Researcher: How does a small protein grip a site where greasy side chains lie among charged ones, and exposed backbone needs hydrogen-bond partners? The target is a chaperone DnaJ C-terminal domain-containing protein from Synechococcales, and the binder is a 91-residue minibinder.

Target sequence: MTPVVMTPAVTARGHEPPVSAPPPPPPVRAVEDLESVVHLTPDQALQGTVVELTLDDGTVIELNTPPFAGDGWRLRLEGVAPGGRDHFLQLRVVTDDGLRIDGLRVLYKLMLFPPDAALGCAVDVPTLDGPVTLQVPPGSSSGRLLRLRGRGLQLDDERGDQLVEIVVVIPSDLGDAERALYRRLQELASESEQGG

Starting binder: MKVEIETSDGEEVTFDLDEDSDKRYKQKFEDDDGNEYIVYVMFKNGKPNVGLLSDKIPYSSVTISKNKIKFEIEDDDGDEFEIDVIFKEDN

Modelled complex:
Amino acid sequence: MTPVVMTPAVTARGHEPPVSAPPPPPPVRAVEDLESVVHLTPDQALQGTVVELTLDDGTVIELNTPPFAGDGWRLRLEGVAPGGRDHFLQLRVVTDDGLRIDGLRVLYKLMLFPPDAALGCAVDVPTLDGPVTLQVPPGSSSGRLLRLRGRGLQLDDERGDQLVEIVVVIPSDLGDAERALYRRLQELASESEQGG
Amino acid sequence: MKVEIETSDGEEVTFDLDEDSDKRYKQKFEDDDGNEYIVYVMFKNGKPNVGLLSDKIPYSSVTISKNKIKFEIEDDDGDEFEIDVIFKEDN
Repeated sequence: MTPVVMTPAVTARGHEPPVSAPPPPPPVRAVEDLESVVHLTPDQALQGTVVELTLDDGTVIELNTPPFAGDGWRLRLEGVAPGGRDHFLQLRVVTDDGLRIDGLRVLYKLMLFPPDAALGCAVDVPTLDGPVTLQVPPGSSSGRLLRLRGRGLQLDDERGDQLVEIVVVIPSDLGDAERALYRRLQELASESEQGG
Repeated sequence: MKVEIETSDGEEVTFDLDEDSDKRYKQKFEDDDGNEYIVYVMFKNGKPNVGLLSDKIPYSSVTISKNKIKFEIEDDDGDEFEIDVIFKEDN
């Protein structure tokens, strides 16, 4: 089988972090499956790396991945499959501790229970250079972004930041005391609306 | 090698990319809304490679062809911006 080598001079980027998990890959099928998933480390995504894909019919595709690649990017490789068909490559760039890479940005969702989000807290957050303590302000609703300056990726004289998104989550298993406190908060909200 | 960068709002830049250099060429574009895009063009492993950085515009898709890379960028309002990077070999 003569390999099909494609060395695309391609960089893809997301303008915002992928706001959701990458879509589930389609089911893998014989020669009609035109999609692959590739996991990259942060450094591979930053600088680009050589990827070799072997399709079900033995066709080999080789490419340099673009620099500044991001988690969830989808690349269309035009005309590289047999019969002049396209092949799609999905990039996943997520570390084991949940850091998602996009260009020079590092993105992390910080799950907080309501008391910590409401009153503020100090919490350890992973970074590419190890954990740091982040001061979360009082009144941090879901969607609030906190910046860790300089904790992103660096290439040449460009340095990115890490963004930490607050996600307020409700505990699934409340004890009796916790449930009573939430009930009291419910009552207080109703009293405020009624003026008294 | 000649490189041509074209945007969907009519900007065009052409330059020579030195195949023996490991330097990165940078070109900044700004659309009418003030969104910034930086296109990086370089050689990696003896072949051209292209990077795009932008802080604010959602990514849509990238298409890789034999001598052209297309970035299609779509904002939340459905407006599209395109950047084509075209490689032309001199014989």

Modeller: Every structure and binding effect here is a computed prediction, not a measurement. At the start, the binder's sixth strand pairs with the target's backbone at Arg76 and Glu78. Its fourth and fifth strands lie against the target's Pro67 and Phe68, while its Arg24 and Lys26 reach an acidic patch. Each variant is compared with the template, the best design so far.

Researcher: What happens with arginine in place of Asn49, in the fifth strand, and isoleucine in place of Lys66, in a loop?

Modeller: Predicted affinity falls sharply. Asn49 hydrogen-bonds to the target's backbone at Val10 and Thr65, whereas arginine reaches to Gln47 and Gly48 and lies against Pro67. The binder repositions, its Met42 leaving Pro67 and its Lys44 losing hydrogen bonds. The longer side chain may displace these neighbours, but Ile66 also makes new contacts, at the target's Met6 and Thr7, so neither swap can take the blame alone.

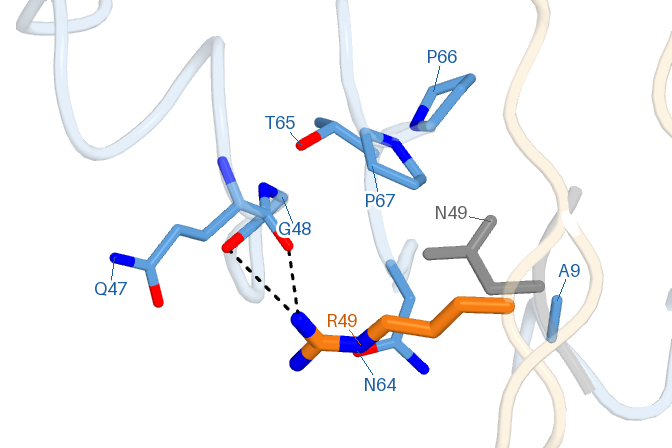
Arginine in place of Asn49 near the target's Gln47, Gly48, Thr65 and Pro67, with the old side chain gray, the new one orange and target residues blue. Throughout, dashed lines are the polar contacts of just the one model drawn; only those that persist from model to model count as bonds in the text.

Researcher: And leucine in place of Lys26, in the third strand, with methionine in place of Phe71, in the seventh?

Modeller: This is expected to be a weaker binder. Lys26 forms salt bridges with the target's Asp157 and Glu158, which uncharged leucine cannot do. Phe71 rests against the target's Thr11, while methionine finds no lasting partner. Either loss could contribute.

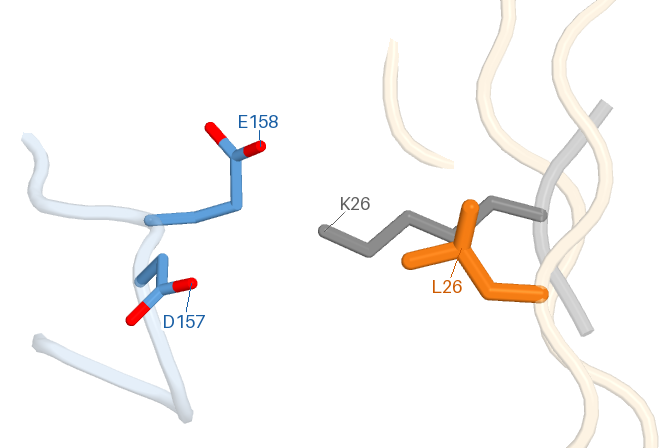
Leucine in place of Lys26, with the target's Asp157 and Glu158.

Researcher: What about glutamine in place of Asn49 and glycine in place of the loop residue Ile57?

Modeller: Predicted affinity stays about level. Glutamine gives up asparagine's hydrogen bonds and leans on the target's Asn64, so those bonds seem dispensable. Ile57 only grazes the target, as does glycine, so there is little to lose there.

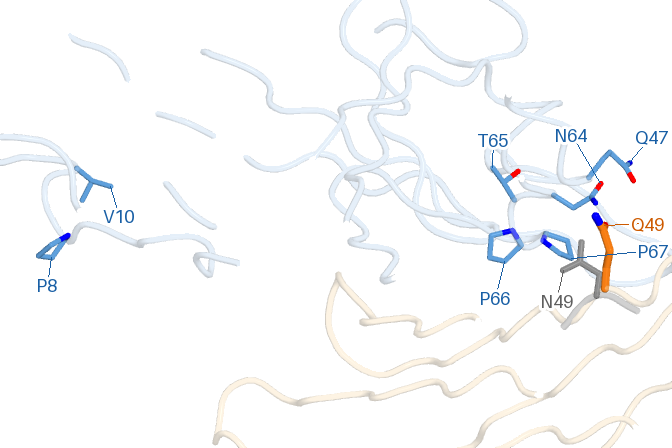
Glutamine in place of Asn49, with the target's Val10, Asn64 and Thr65.

Researcher: Suppose the fifth strand has glutamine in place of Leu53.

Modeller: It comes out roughly even in the prediction. Both residues lie against the target's Phe68 and Leu104, glutamine probably using its methylene groups. The binder moves, and its Lys26 loses the target's Asp157 and its Lys44 loses hydrogen bonds, without evident cost.

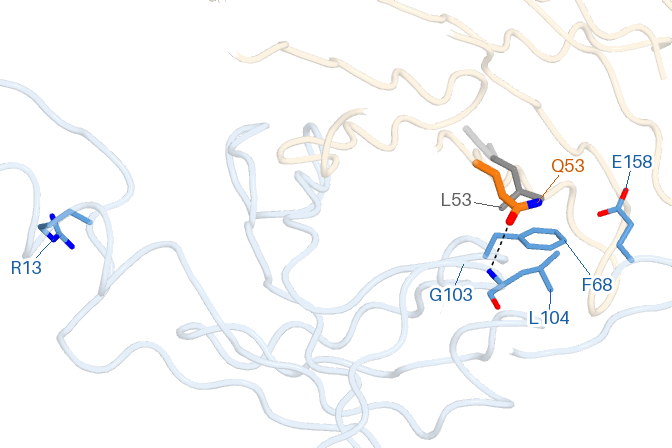
Glutamine in place of Leu53, with the target's Phe68 and Leu104.

Researcher: In the same strand, what does leucine in place of Gly51 do?

Modeller: It is predicted to weaken binding greatly. Glycine sits just within reach of the target's Thr11, Pro67 and Phe68. With leucine, the complex has no reliable modelled arrangement, so there are no new contacts to read. My inference is that the surfaces come too close here to admit a bulky side chain.

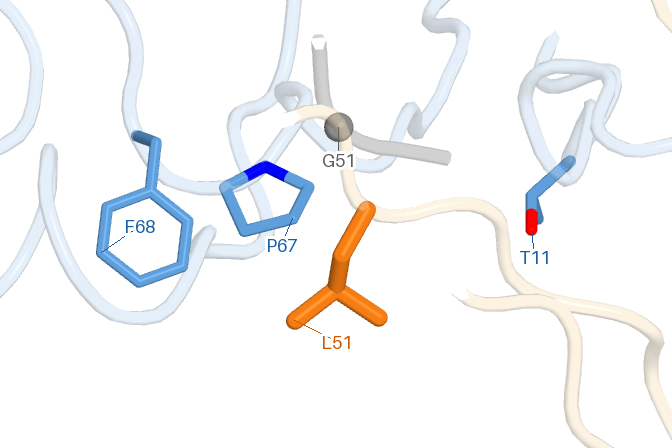
Leucine in place of Gly51, with the target's Thr11, Pro67 and Phe68.

Researcher: How about serine in place of Val50 with tyrosine in place of Gly51?

Modeller: That is expected to hurt badly. Val50 rests against the target's Thr11 and hydrogen-bonds to it through the backbone, but the variant's placement is too uncertain to say what survives. Crowding at position 51 would fit both leucine and tyrosine, though serine, a poorer strand former than valine, may contribute.

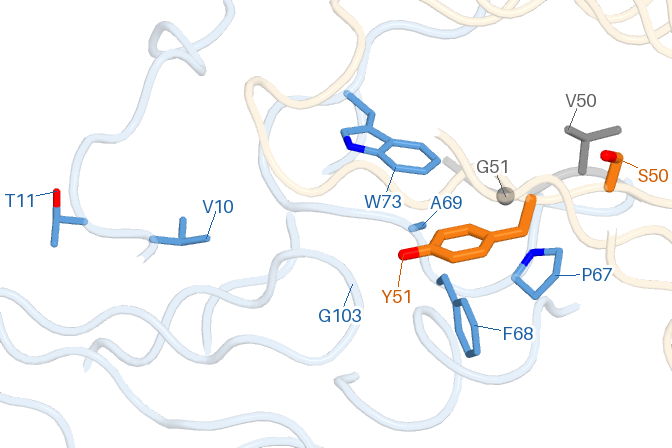
Serine in place of Val50 and tyrosine in place of Gly51, with the target's Thr11, Pro67 and Phe68.

Researcher: And threonine in place of Val50 with methionine in place of Phe71?

Modeller: Predicted binding is essentially unchanged. Both positions let go of the target's Thr11, and threonine, branched like valine, only brushes Pro66 and Pro67. Since Met71 is tolerated here, losing Lys26 becomes the likelier cause of the earlier decline, although that swap is not isolated.

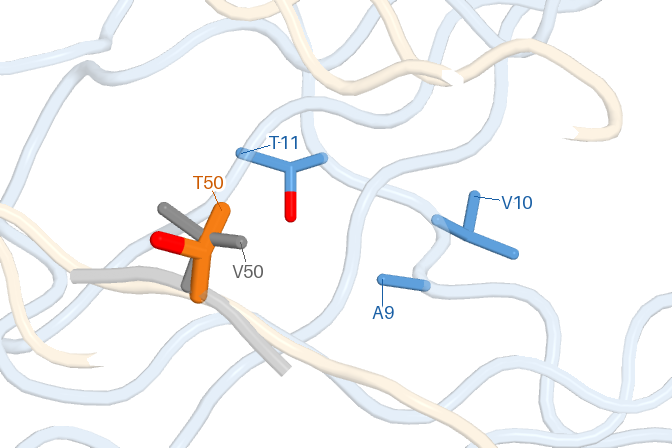
Threonine in place of Val50, with the target's Ala9, Val10 and Thr11.

Researcher: In the sixth strand, what comes of asparagine in place of Ser65?

Modeller: It is expected to neither help nor hurt. Serine both nestles against the target's Glu78 and hydrogen-bonds to it. Asparagine keeps the hydrogen bond, so either small polar donor seems adequate.

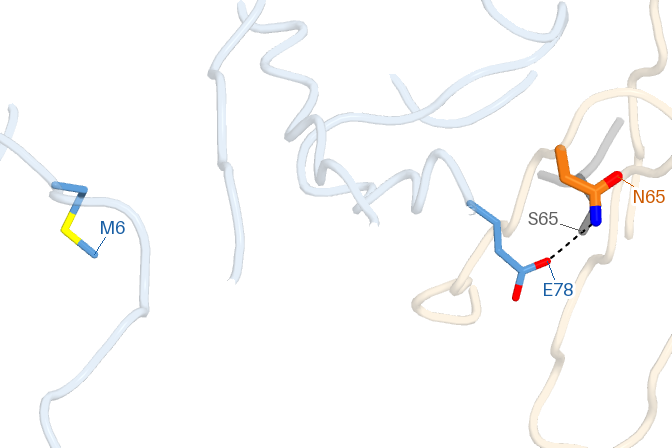
Asparagine in place of Ser65, with the target's Met6 and Glu78.

Researcher: What about tryptophan in place of Tyr40, in the fourth strand?

Modeller: Predicted affinity holds about steady. Tyrosine lies against the target's Phe68, and the larger ring extends to Leu155 and Asp156 as well. Meanwhile the binder's Lys26 loses its salt bridge to the target's Glu158, perhaps offsetting the added surface.

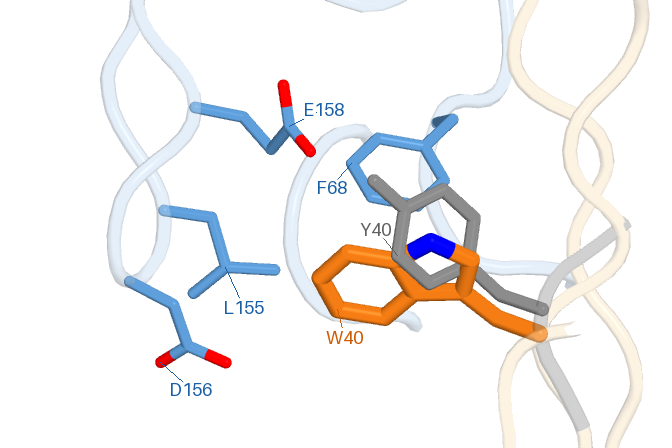
Tryptophan in place of Tyr40, with the target's Phe68, Leu155, Asp156 and Glu158.

Researcher: And phenylalanine in place of Lys56, in a loop, with leucine in place of Ser61, in the sixth strand?

Modeller: The pair is predicted to strengthen binding, and both swaps enter the template. Serine hardly reaches the target's Arg74, whereas leucine lies against Arg74, Arg76 and Phe88. Arginine's hydrocarbon stem can make a good partner for a nonpolar side chain.

Position 56 goes from skimming the target's His15 to a backbone hydrogen bond with Arg105, though lysine makes that bond in some variants too. The binder also resettles, bringing its Ile57 against the target's Leu107. Leucine's packing is a plausible explanation, but the credit cannot be divided.

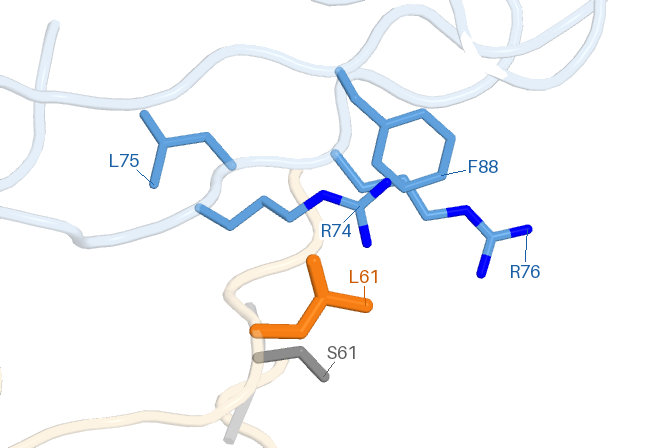
Leucine in place of Ser61, with the target's Arg74, Arg76 and Phe88.

Researcher: On this template, how does glutamine in place of Leu53 fare?

Modeller: Again, predicted affinity hardly moves. Glutamine keeps the target's Phe68 and Leu104 but loses Gly103, while the binder's Tyr40 gains a hydrogen bond to the target's Glu158. This position apparently need not be strictly hydrophobic.

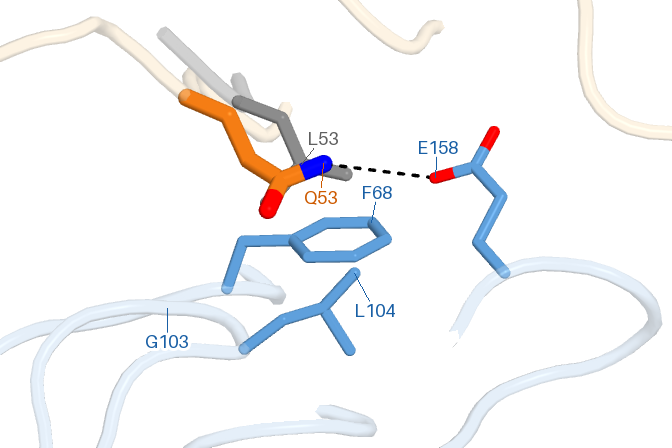
Glutamine in place of Leu53, with the target's Phe68, Gly103 and Leu104.

Researcher: What of histidine in place of Asn49 with methionine in place of Leu53?

Modeller: That variant comes out behind in the prediction. Histidine trades a hydrogen bond to the target's Thr65 backbone for contact with Asn64. Methionine keeps Phe68 and Gly103 but exchanges Leu104 for Met6, and the binder's Lys44 loses its bond to the target's Gly48. Glutamine at position 49 makes a similar trade harmlessly, so that trade alone does not explain the result.

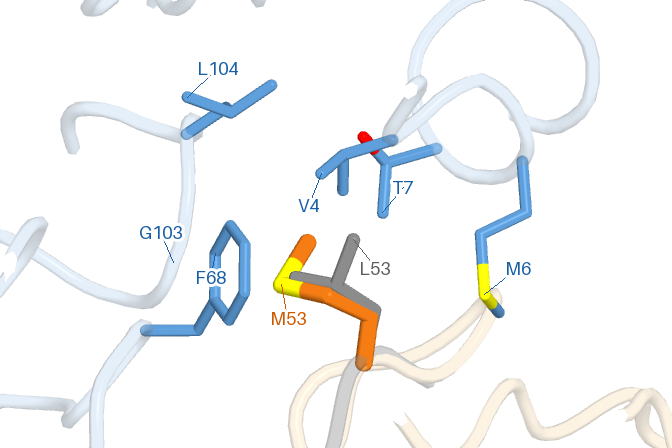
Methionine in place of Leu53, with the target's Met6, Phe68, Gly103 and Leu104, and the old binder laid onto the new pose.

Researcher: In the sixth strand, what about tryptophan in place of Tyr59 and glycine in place of Ile64?

Modeller: This is expected to be a much weaker binder. Neither aromatic residue at position 59 holds a consistent contact. Glycine keeps the backbone pairing with the target's Arg76 and Glu78 but loses isoleucine's contact with Leu77, and the binder's Ser65 loses its bond to Glu78. I suspect glycine leaves a hollow and loosens the strand, though tryptophan may share the blame.

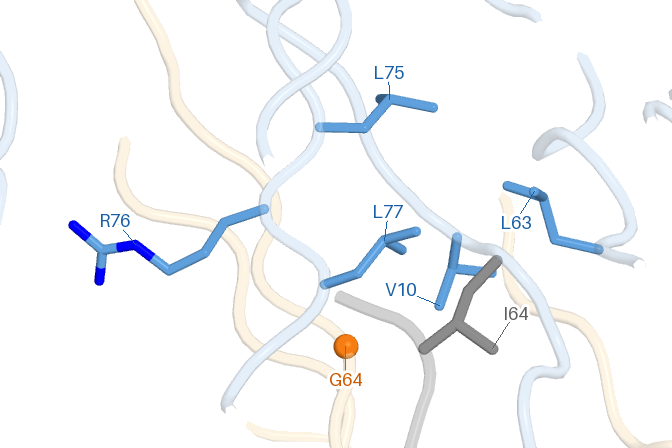
Glycine in place of Ile64, with the target's Leu75, Arg76 and Leu77.

Researcher: And glycine in place of Ile57 by itself?

Modeller: The prediction shows no real change. Isoleucine now lies against the target's Arg105 and Leu107, while glycine only skims Asp102 and Arg105. That loop packing appears to add little.

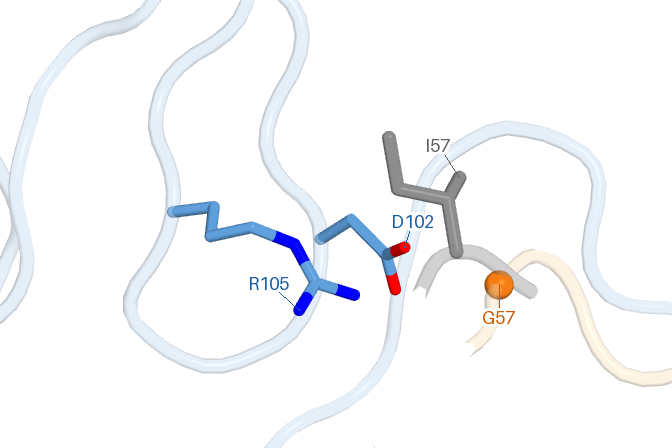
Glycine in place of Ile57, with the target's Asp102 and Arg105, and the old binder laid onto the new pose.

Researcher: What does valine in place of Ser60 do in the sixth strand?

Modeller: Predicted affinity rises, and the swap joins the template. Serine makes only glancing contact with the target's Arg74. Valine rests against Trp73 and pairs backbone to backbone with Arg74. Its branched side chain favors strand geometry, so it probably extends the shared sheet while covering part of the aromatic ring.

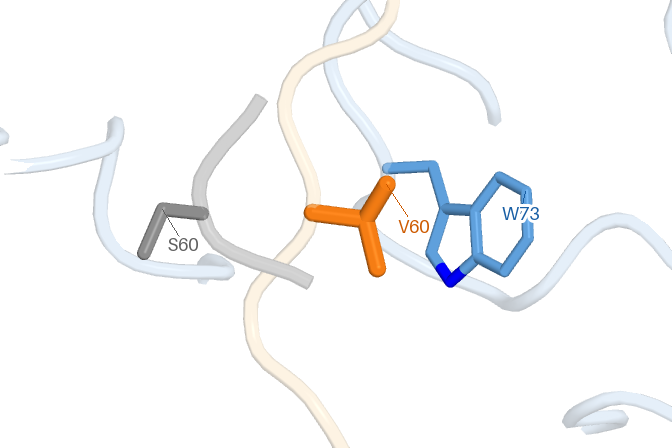
Valine in place of Ser60, with the target's Trp73.

Researcher: Which design is best overall?

Modeller: The one with phenylalanine in place of Lys56, valine in place of Ser60 and leucine in place of Ser61. It is expected to be a far stronger binder than the start, and its interface is modelled with confidence.

Final binder: MKVEIETSDGEEVTFDLDEDSDKRYKQKFEDDDGNEYIVYVMFKNGKPNVGLLSDFIPYVLVTISKNKIKFEIEDDDGDEFEIDVIFKEDN

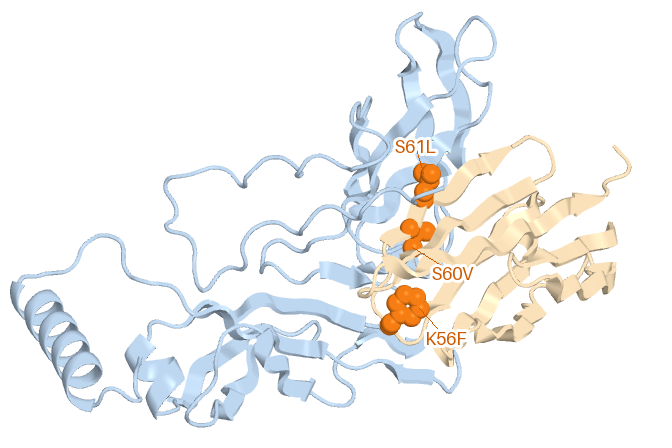
The whole final complex, with the target pale blue, the binder pale orange and the side chains that differ from the start as orange spheres.

Researcher: What does this target want from a binder?

Modeller: The predictions favor a strand paired with the target's backbone at Arg74, Arg76 and Glu78, and carrying nonpolar side chains. The binder's Val60, Val62 and Ile64 cover the target's Trp73, Leu75 and Leu77, while its Leu61 lies along Arg74. Valine at position 60 has the clearest support, since it helps as a single swap. A small hydrogen-bond donor suits position 65.

Elsewhere on the binder, they favor glycine at position 51, an aromatic ring at 40, leucine or glutamine at 53 and, tentatively, a positive charge at 26 facing the target's acidic patch. Avoid bulk at position 51. On the less certain evidence of paired swaps, also avoid glycine at 64 and arginine or histidine at 49.